The starting design is a nanobody that lies across the helices of a BAG domain-containing protein from flowering plants (Mesangiospermae), using its framework as well as all three CDRs. Nothing here has been assayed: the structures and every effect on binding are computed predictions.

Target sequence: MRKNSRIQSAHRAISSVTMEVDKLAEQVSAIEKSISSGIKVPEVQITTLIEMLMRQALKLDSISAEGDATSLKNLQGKRVQKCVETLDVLKISNAKVKPVIVTTKWETFDPPRALAQWEIFD

Starting nanobody: EVQLVESGGGQVETGGSLRLSCQASGSFDGLSAEAWFRQRPGKEREFVATIRISTGSITYGSSVKGRFTISRDNAKSTVYLQMNSLKPEDTAVYYCYALSKDPSSWGQGTQVTVSS

Co-folded model of the target and the binder:
Amino acid sequence: MRKNSRIQSAHRAISSVTMEVDKLAEQVSAIEKSISSGIKVPEVQITTLIEMLMRQALKLDSISAEGDATSLKNLQGKRVQKCVETLDVLKISNAKVKPVIVTTKWETFDPPRALAQWEIFD
Amino acid sequence: EVQLVESGGGQVETGGSLRLSCQASGSFDGLSAEAWFRQRPGKEREFVATIRISTGSITYGSSVKGRFTISRDNAKSTVYLQMNSLKPEDTAVYYCYALSKDPSSWGQGTQVTVSS
């Protein structure tokens, strides 16, 4: 079996994981912005992202990488690890966010519709 | 590199409990988290639970939330999975996993069988 064919398959699989990690990293950044602005997010939003990132770690480990694909695989592994570490810190920071003190009802924070969407995914 | 050894699997009736153990040894450089995954018959391996080494922060997979508890004994370098209210669909090979900066490490797996 030719090594070039296996390397191309590994690159394709790593590219697929890279696209998913990029998407998840954007969501991590959005949560970081929300919390740094004093807006508490539902904890399930954070733990769902951690679960999705751990699933990407599993996918990466199933890829048999040779040559240049090995360093690409390792790069994405480090990104997943960093995202999980960031979410872990954000989970702690989020727990310390105080409720918004309200003077009218329209200033009261309501959960966004995205929370209902997350609940659908279990 | 981290070496992982699971134990505690076996057969149990529906509604029963089991406690899995995963003892880690070797080099812990770059180790950030330990986790449990499982592979149910005919299914792909799936995430069960993870615990971060530095903070002790815990996350559960949605299919096991509320029934399973992950914990770590840092002195023994051992991670546990307490499984309560077991159902036949929890029948699987359970794998311990170490999230590290370079090579990940898997345990050999331990079989859990939940009978009706």
């Amino acid at each position: 079996m030719r090594k070039n064919s296996r390397i191309q398959s590994a690159h394709r699989a790593i590219s697929s994981v890279t696209m998913e990690v990029d998407k998840l990293a954007e969501q991590v950044s959005a949560i970081e912005k929300s919390i740094s602005s004093g807006i508490k997010v539902p904890e399930v939003q954070i733990t769902t992202l951690i679960e999705m990132l751990m699933r990407q770690a599993l996918k990466l480990d199933s890829i048999s990488a040779e040559g240049d694909a090995t360093s690409l695989k390792n790069l994405q592994g480090k990104r997943v690890q960093k995202c999980v570490e960031t979410l872990d810190v954000l989970k702690i920071s989020n727990a310390k966010v105080k409720p918004v003190i309200v003077t009218t009802k329209w200033e009261t924070f309501d959960p966004p519709r995205a929370l209902a969407q997350w609940e659908i995914f279990d | 590199e981290v070496q992982l050894v699971e134990s505690g699997g076996g057969q149990v009736e529906t509604g029963g409990s089991l406690r899995l153990s995963c003892q880690a040894s070797g080099s812990f450089d770059g180790l950030s988290a330990e986790a449990w995954f499982r592979q149910r018959p005919g299914k792909e391996r799936e995430f069960v639970a993870t615990i971060r080494i530095s903070t002790g922060s815990i996350t559960y997979g949605s299919s096991v939330k509320g029934r399973f508890t992950i914990s770590r004994d840092n002195a023994k370098s051992t991670v546990y999975l307490q499984m309560n209210s077991l159902k036949p669909e929890d029948t699987a090979v359970y794998y311990c996993y170490a999230l590290s900066k370079d090579p990940s490490s898997w345990g050999q797996g331990t079989q859990v069988t939940v009978s009706s």

Numbering is sequential along each chain, not an antibody scheme. The binder's F37, R45, F47 and W106 cover a patch around target M54 and L58. In CDR2, R52, T55 and S57 converge on target D88, while T59 rests on target T47 and I50. The binder's G30, S32 and L99 meet target Q81, and its Y97 and S104 hydrogen bond to target D61. Each variant is compared with its parent, the best design so far.

If S57I/Y97M is made, binding is predicted to be far poorer. The edits remove the hydroxyls that bond to target D88 and D61, plus a ring lying against target M54. No reliable pose emerges, and either edit could be responsible.

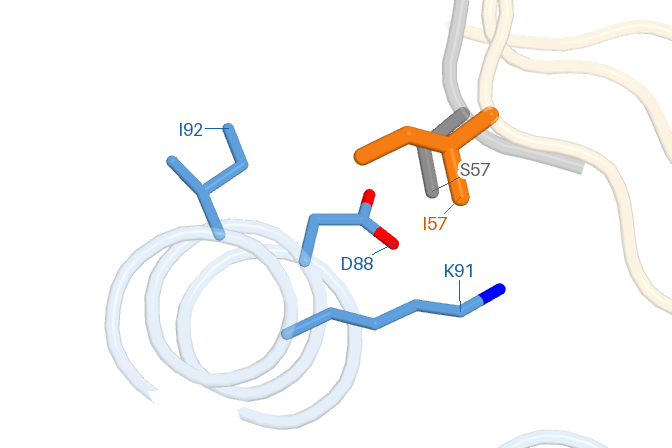
S57I near target D88, K91 and I92, with the old side chain gray, the new one orange and target residues blue. Dashes in these pictures mark polar contacts in a single prediction; some don't hold up in repeat predictions, and the text doesn't count them.

Once R52Y/S57F is in the sequence, predicted affinity is much lower. Two aromatics replace a salt bridge and a hydrogen bond to target D88. Crowding that carboxylate with rings may be costly, but the pose is too uncertain to tell.

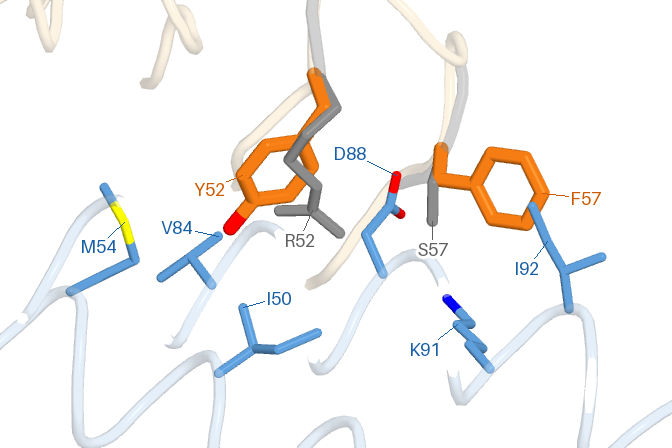
R52Y/S57F laid onto the parent's pose, near target I50, V84, D88 and K91.

Between the parent and T59M, the better predicted binder is the parent, by far. Threonine fits against target T47 and I50, whereas the methionine variant cannot be placed with confidence. Perhaps the site lacks room for a long side chain.

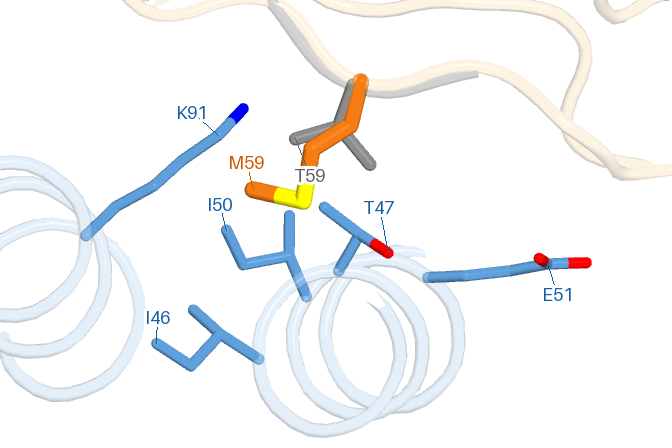
T59M laid onto the parent's pose, near target T47, I50 and E51.

With G30N/T55P/K101D, binding is expected to be poorer. N30 keeps the backbone bond to target Q81, and D101 moves closer to target K78 and Q81 than the lysine does. P55 leans on target D88 and I92 but gives up the hydrogen bond to D88, a plausible cost that this combination cannot isolate.

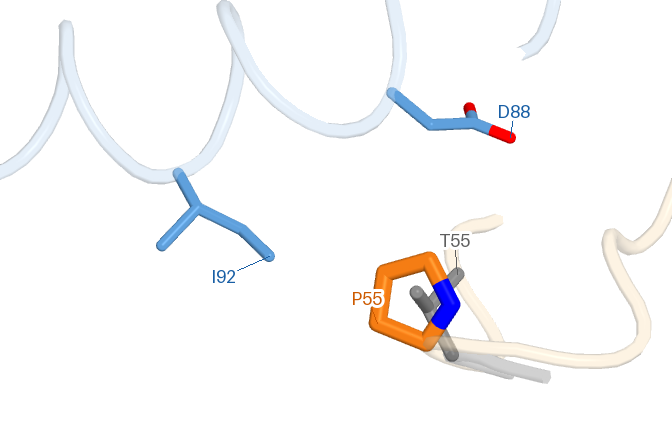
T55P beside target D88 and I92.

Once S32I/T55S is in, computed affinity is much higher, and this variant becomes the parent. S32 reaches only target Q81; I32 drops that hydrogen bond but spans target Q81, V84 and E85, presumably burying the valine and its neighbours' aliphatic stems. S55 keeps a hydrogen bond to target D88. Elsewhere, L99 gains target V84, while CDR2 loses the bonds from S57 to target D88 and from I58 to target K91. The isoleucine is the tempting explanation, but the two edits arrive together.

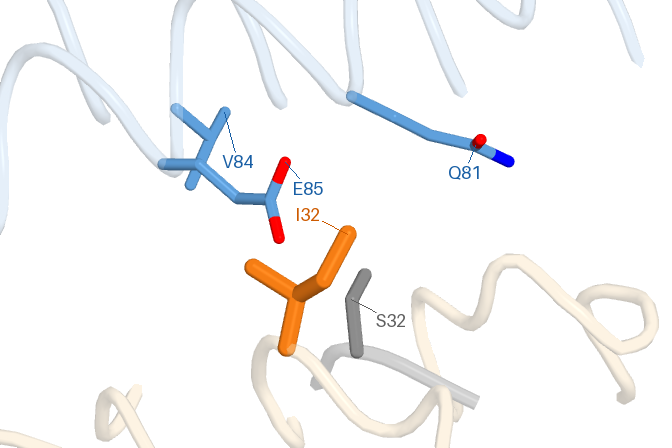
S32I beside target Q81, V84 and E85.

Of the parent and R52L, the better predicted binder is the variant, so L52 is carried forward. In this parent, R52 lies against target I50, V84 and D88 without its original salt bridge. Leucine retains the I50 and D88 contacts, and the binder's S54 and S55 gain backbone hydrogen bonds to target D88. The smaller side chain may let the loop settle around the carboxylate.

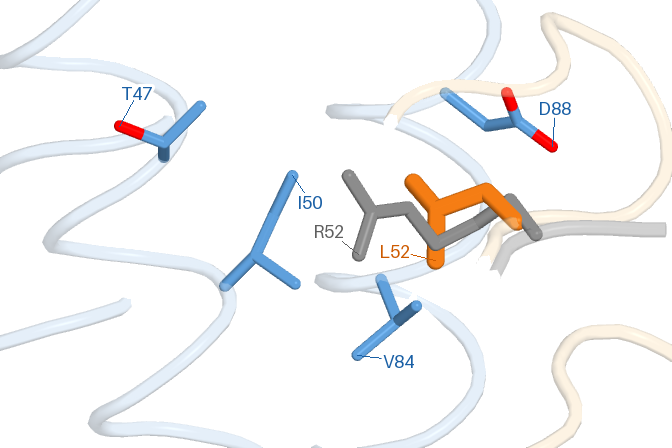
R52L among target T47, I50, V84 and D88.

If L99I is made, modelled binding is far poorer. Leucine covers target Q81 and V84; isoleucine instead touches target M54, which the binder's Y97 no longer reaches. Moving the branch toward the backbone seems enough to disturb the packing, even with the same atoms.

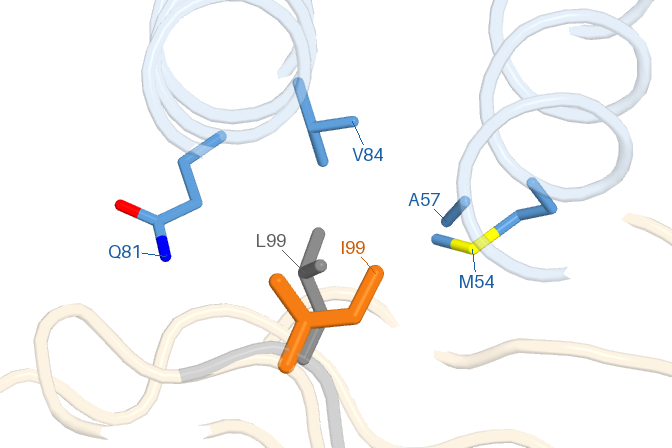
L99I among target M54, A57, Q81 and V84.

With T50L/S57Q in the sequence, predicted affinity falls sharply. Q57 engages target K91 just as serine does. L50 adds target I50 to the threonine's contact with target M54, but L52 loses target I50, I32 loses target V84, and S54 loses its backbone bond to target D88. That suggests crowding by the leucine, though Q57 may contribute.

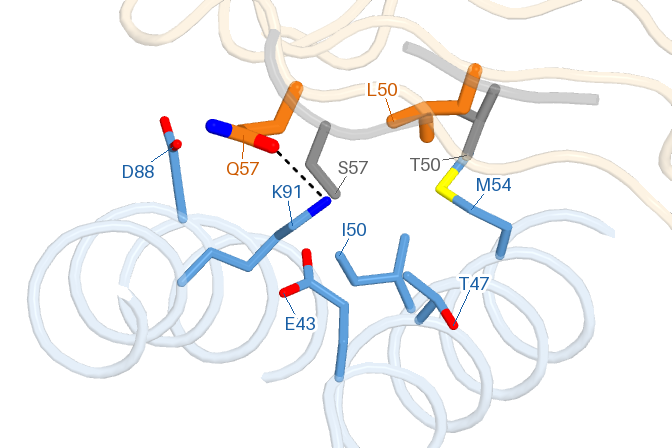
T50L/S57Q near target I50, M54, D88 and K91.

Between the parent and G30S/S54R, neither is predicted to bind appreciably better, so the parent stays. Binder position 30 makes no lasting contact either way. R54 keeps the backbone bond to target D88 and adds packing on target D88, V89 and I92, with no evident net benefit.

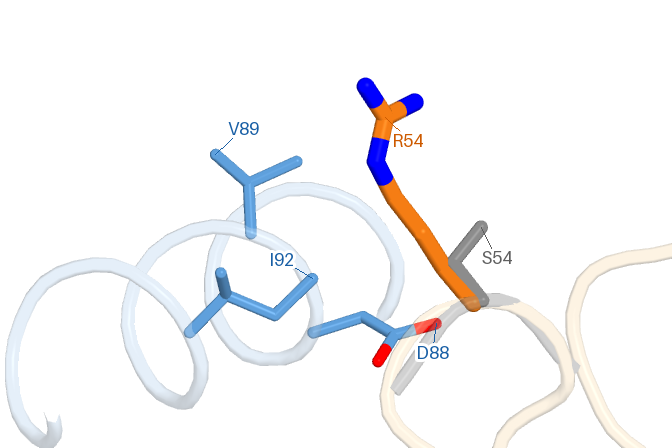
S54R beside target D88, V89 and I92.

If T59V is made, binding is expected to be comparable, and the edit is not kept. Valine holds on to target T47 and trades target E51 for I50. It is shaped like threonine, so the hydroxyl appears dispensable.

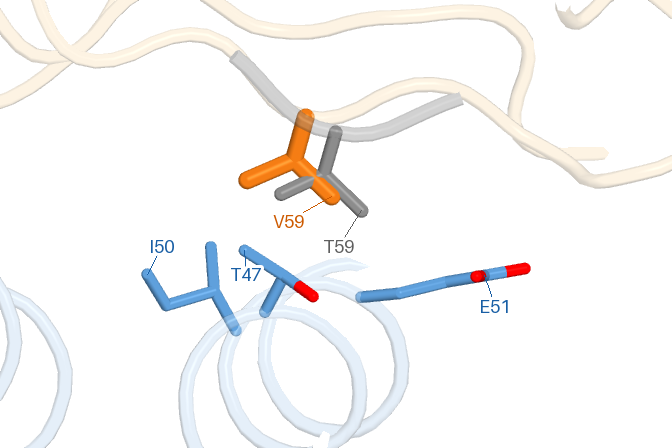
T59V beside target T47, I50 and E51.

Once I32H/T59L is in, modelled affinity is much lower. H32 gains a hydrogen bond to target E85 but leaves target V84, and the binder's F47 and T50 come off target M54. L59 makes the same trade of contacts as valine. Lost hydrophobic cover at 32 and extra bulk at 59 are both plausible causes.

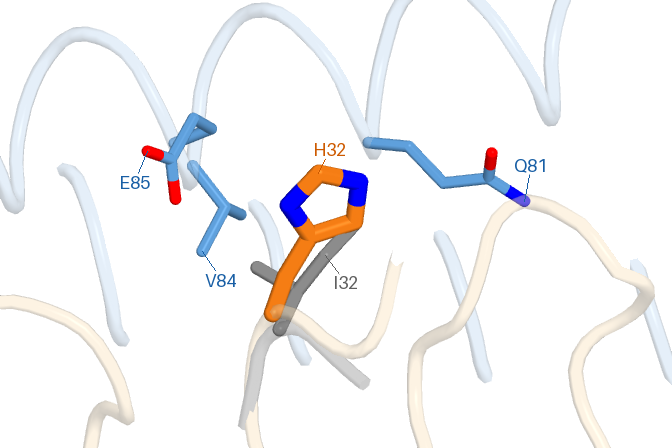
I32H beside target Q81, V84 and E85.

Of the parent and I32R, the parent is by far the better predicted binder. Arginine only grazes target V84, where isoleucine covers it and both Q81 and E85. The pose shifts, breaking the salt bridge from K101 to target E85 and the contact from T59 to target E51. This single edit suggests that the patch suits a compact hydrophobe better than a long, charged chain.

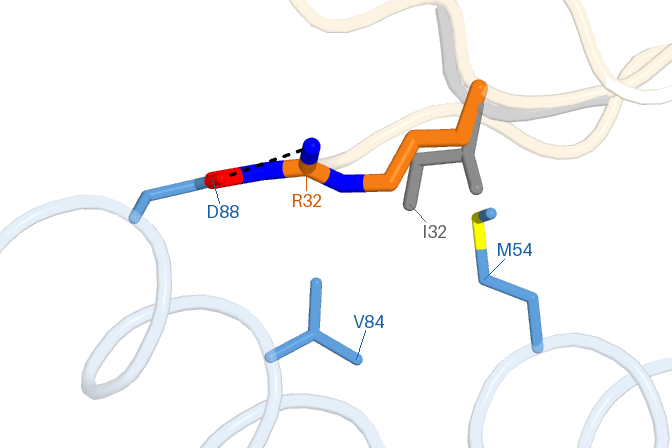
I32R with the parent laid onto the new pose, near target M54, V84 and D88.

With S54R/I58P/P103G, binding is predicted to be better, and all three edits are carried forward. R54 again extends along target D88, V89 and I92. P58, like the isoleucine, hardly reaches target T47, and G103 just brushes target Q81, while S104 regains its hydrogen bond to target D61. Since S54R brings no gain alongside G30S, altered loop flexibility from the proline and glycine edits may matter, but no edit can be singled out.

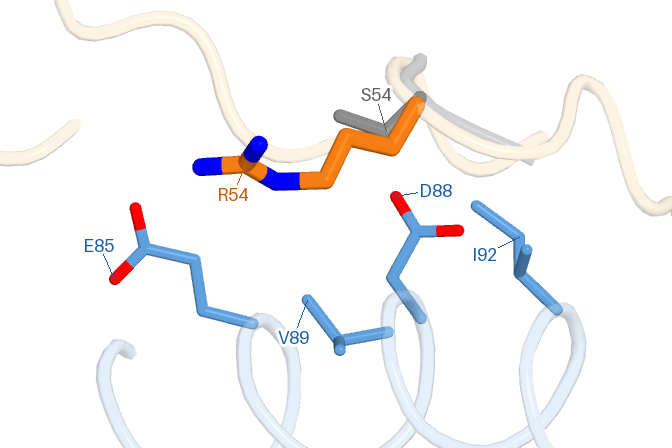
S54R near target E85, D88, V89 and I92.

Once I32F/T50S/S55Y is in, predicted affinity is far lower. The nanobody docks differently: F32 leaves the target V84 patch for E51 and M54, S50 leaves target M54 and only skims L58, and Y55 sits on target E51 instead of bonding to D88. The rings may not fit the original arrangement, though the three effects cannot be separated.

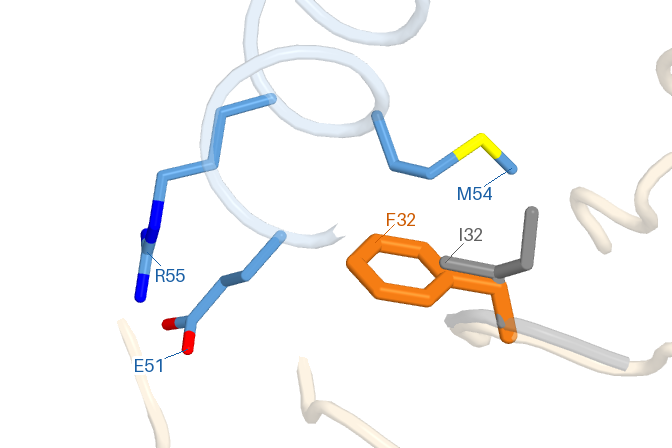
I32F with the parent laid onto the new pose, near target E51, M54 and R55.

Between the parent and L52T, the prediction favors neither, so leucine stays. Threonine keeps the contacts with target I50 and D88 and adds a hydrogen bond to the latter. That bond may just offset the smaller hydrophobic surface.

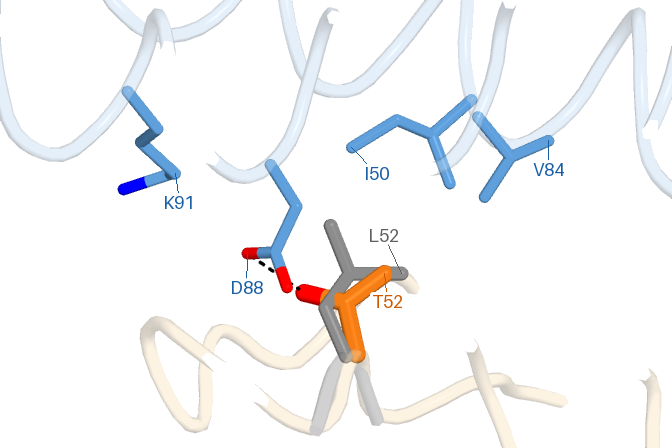
L52T among target I50, V84, D88 and K91.

If T59P is made, binding is expected to be poorer. Proline trades target E51 for I50, as the tolerated valine does, so that swap is unlikely to explain it. The binder's S57 also loses its hydrogen bond to target K91, possibly because proline distorts the strand.

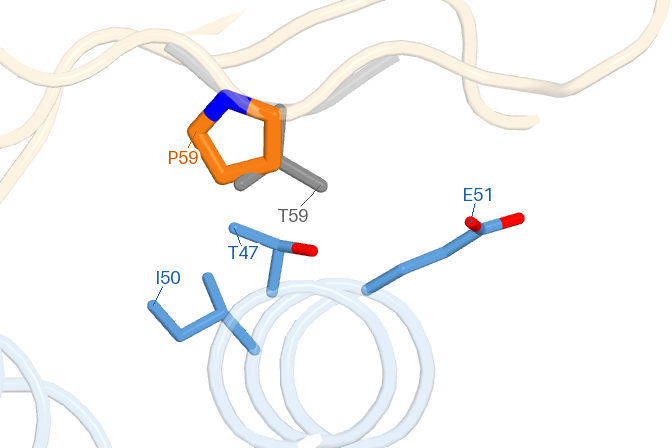
T59P beside target T47, I50 and E51.

The best design overall is S32I/R52L/S54R/T55S/I58P/P103G, which has a confidently modelled interface and is predicted to bind far better than the start.

Final nanobody: EVQLVESGGGQVETGGSLRLSCQASGSFDGLIAEAWFRQRPGKEREFVATILIRSGSPTYGSSVKGRFTISRDNAKSTVYLQMNSLKPEDTAVYYCYALSKDGSSWGQGTQVTVSS

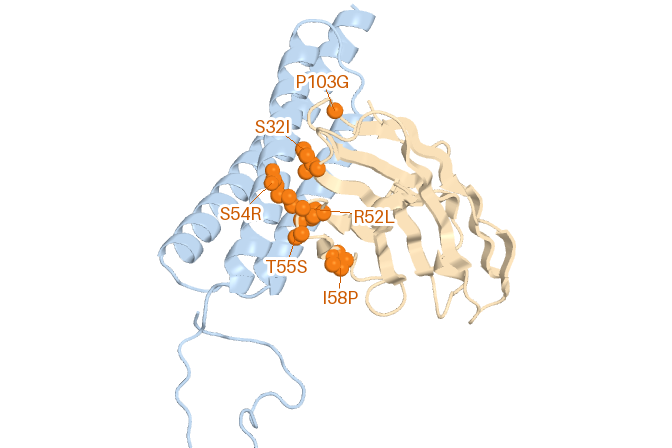
The final complex, with the target pale blue, the binder pale orange and side chains that differ from the start as orange spheres.

For this target, the predictions favor closely fitted hydrophobes next to a hydrogen-bonding loop. The binder's I32 and L99 cover target Q81 and V84, while its F37, R45, F47, T50, Y97 and W106 cover the target M54 and L58 patch. Target D88 is best met by backbone bonds from binder positions 54 and 55, a small hydroxyl side chain at 55, and leucine or threonine at 52. Binder position 59 prefers a small, beta-branched threonine or valine. Around the rim, the favored design pairs S57 with target K91, K101 with target E85, and S104 and W106 with target D61.

The predictions argue against arginine at binder position 32, isoleucine at 99, and methionine or proline at 59. Rings at 32, 52 or 55 and larger side chains at 50 or 57 also look risky, although that evidence comes only from combined edits.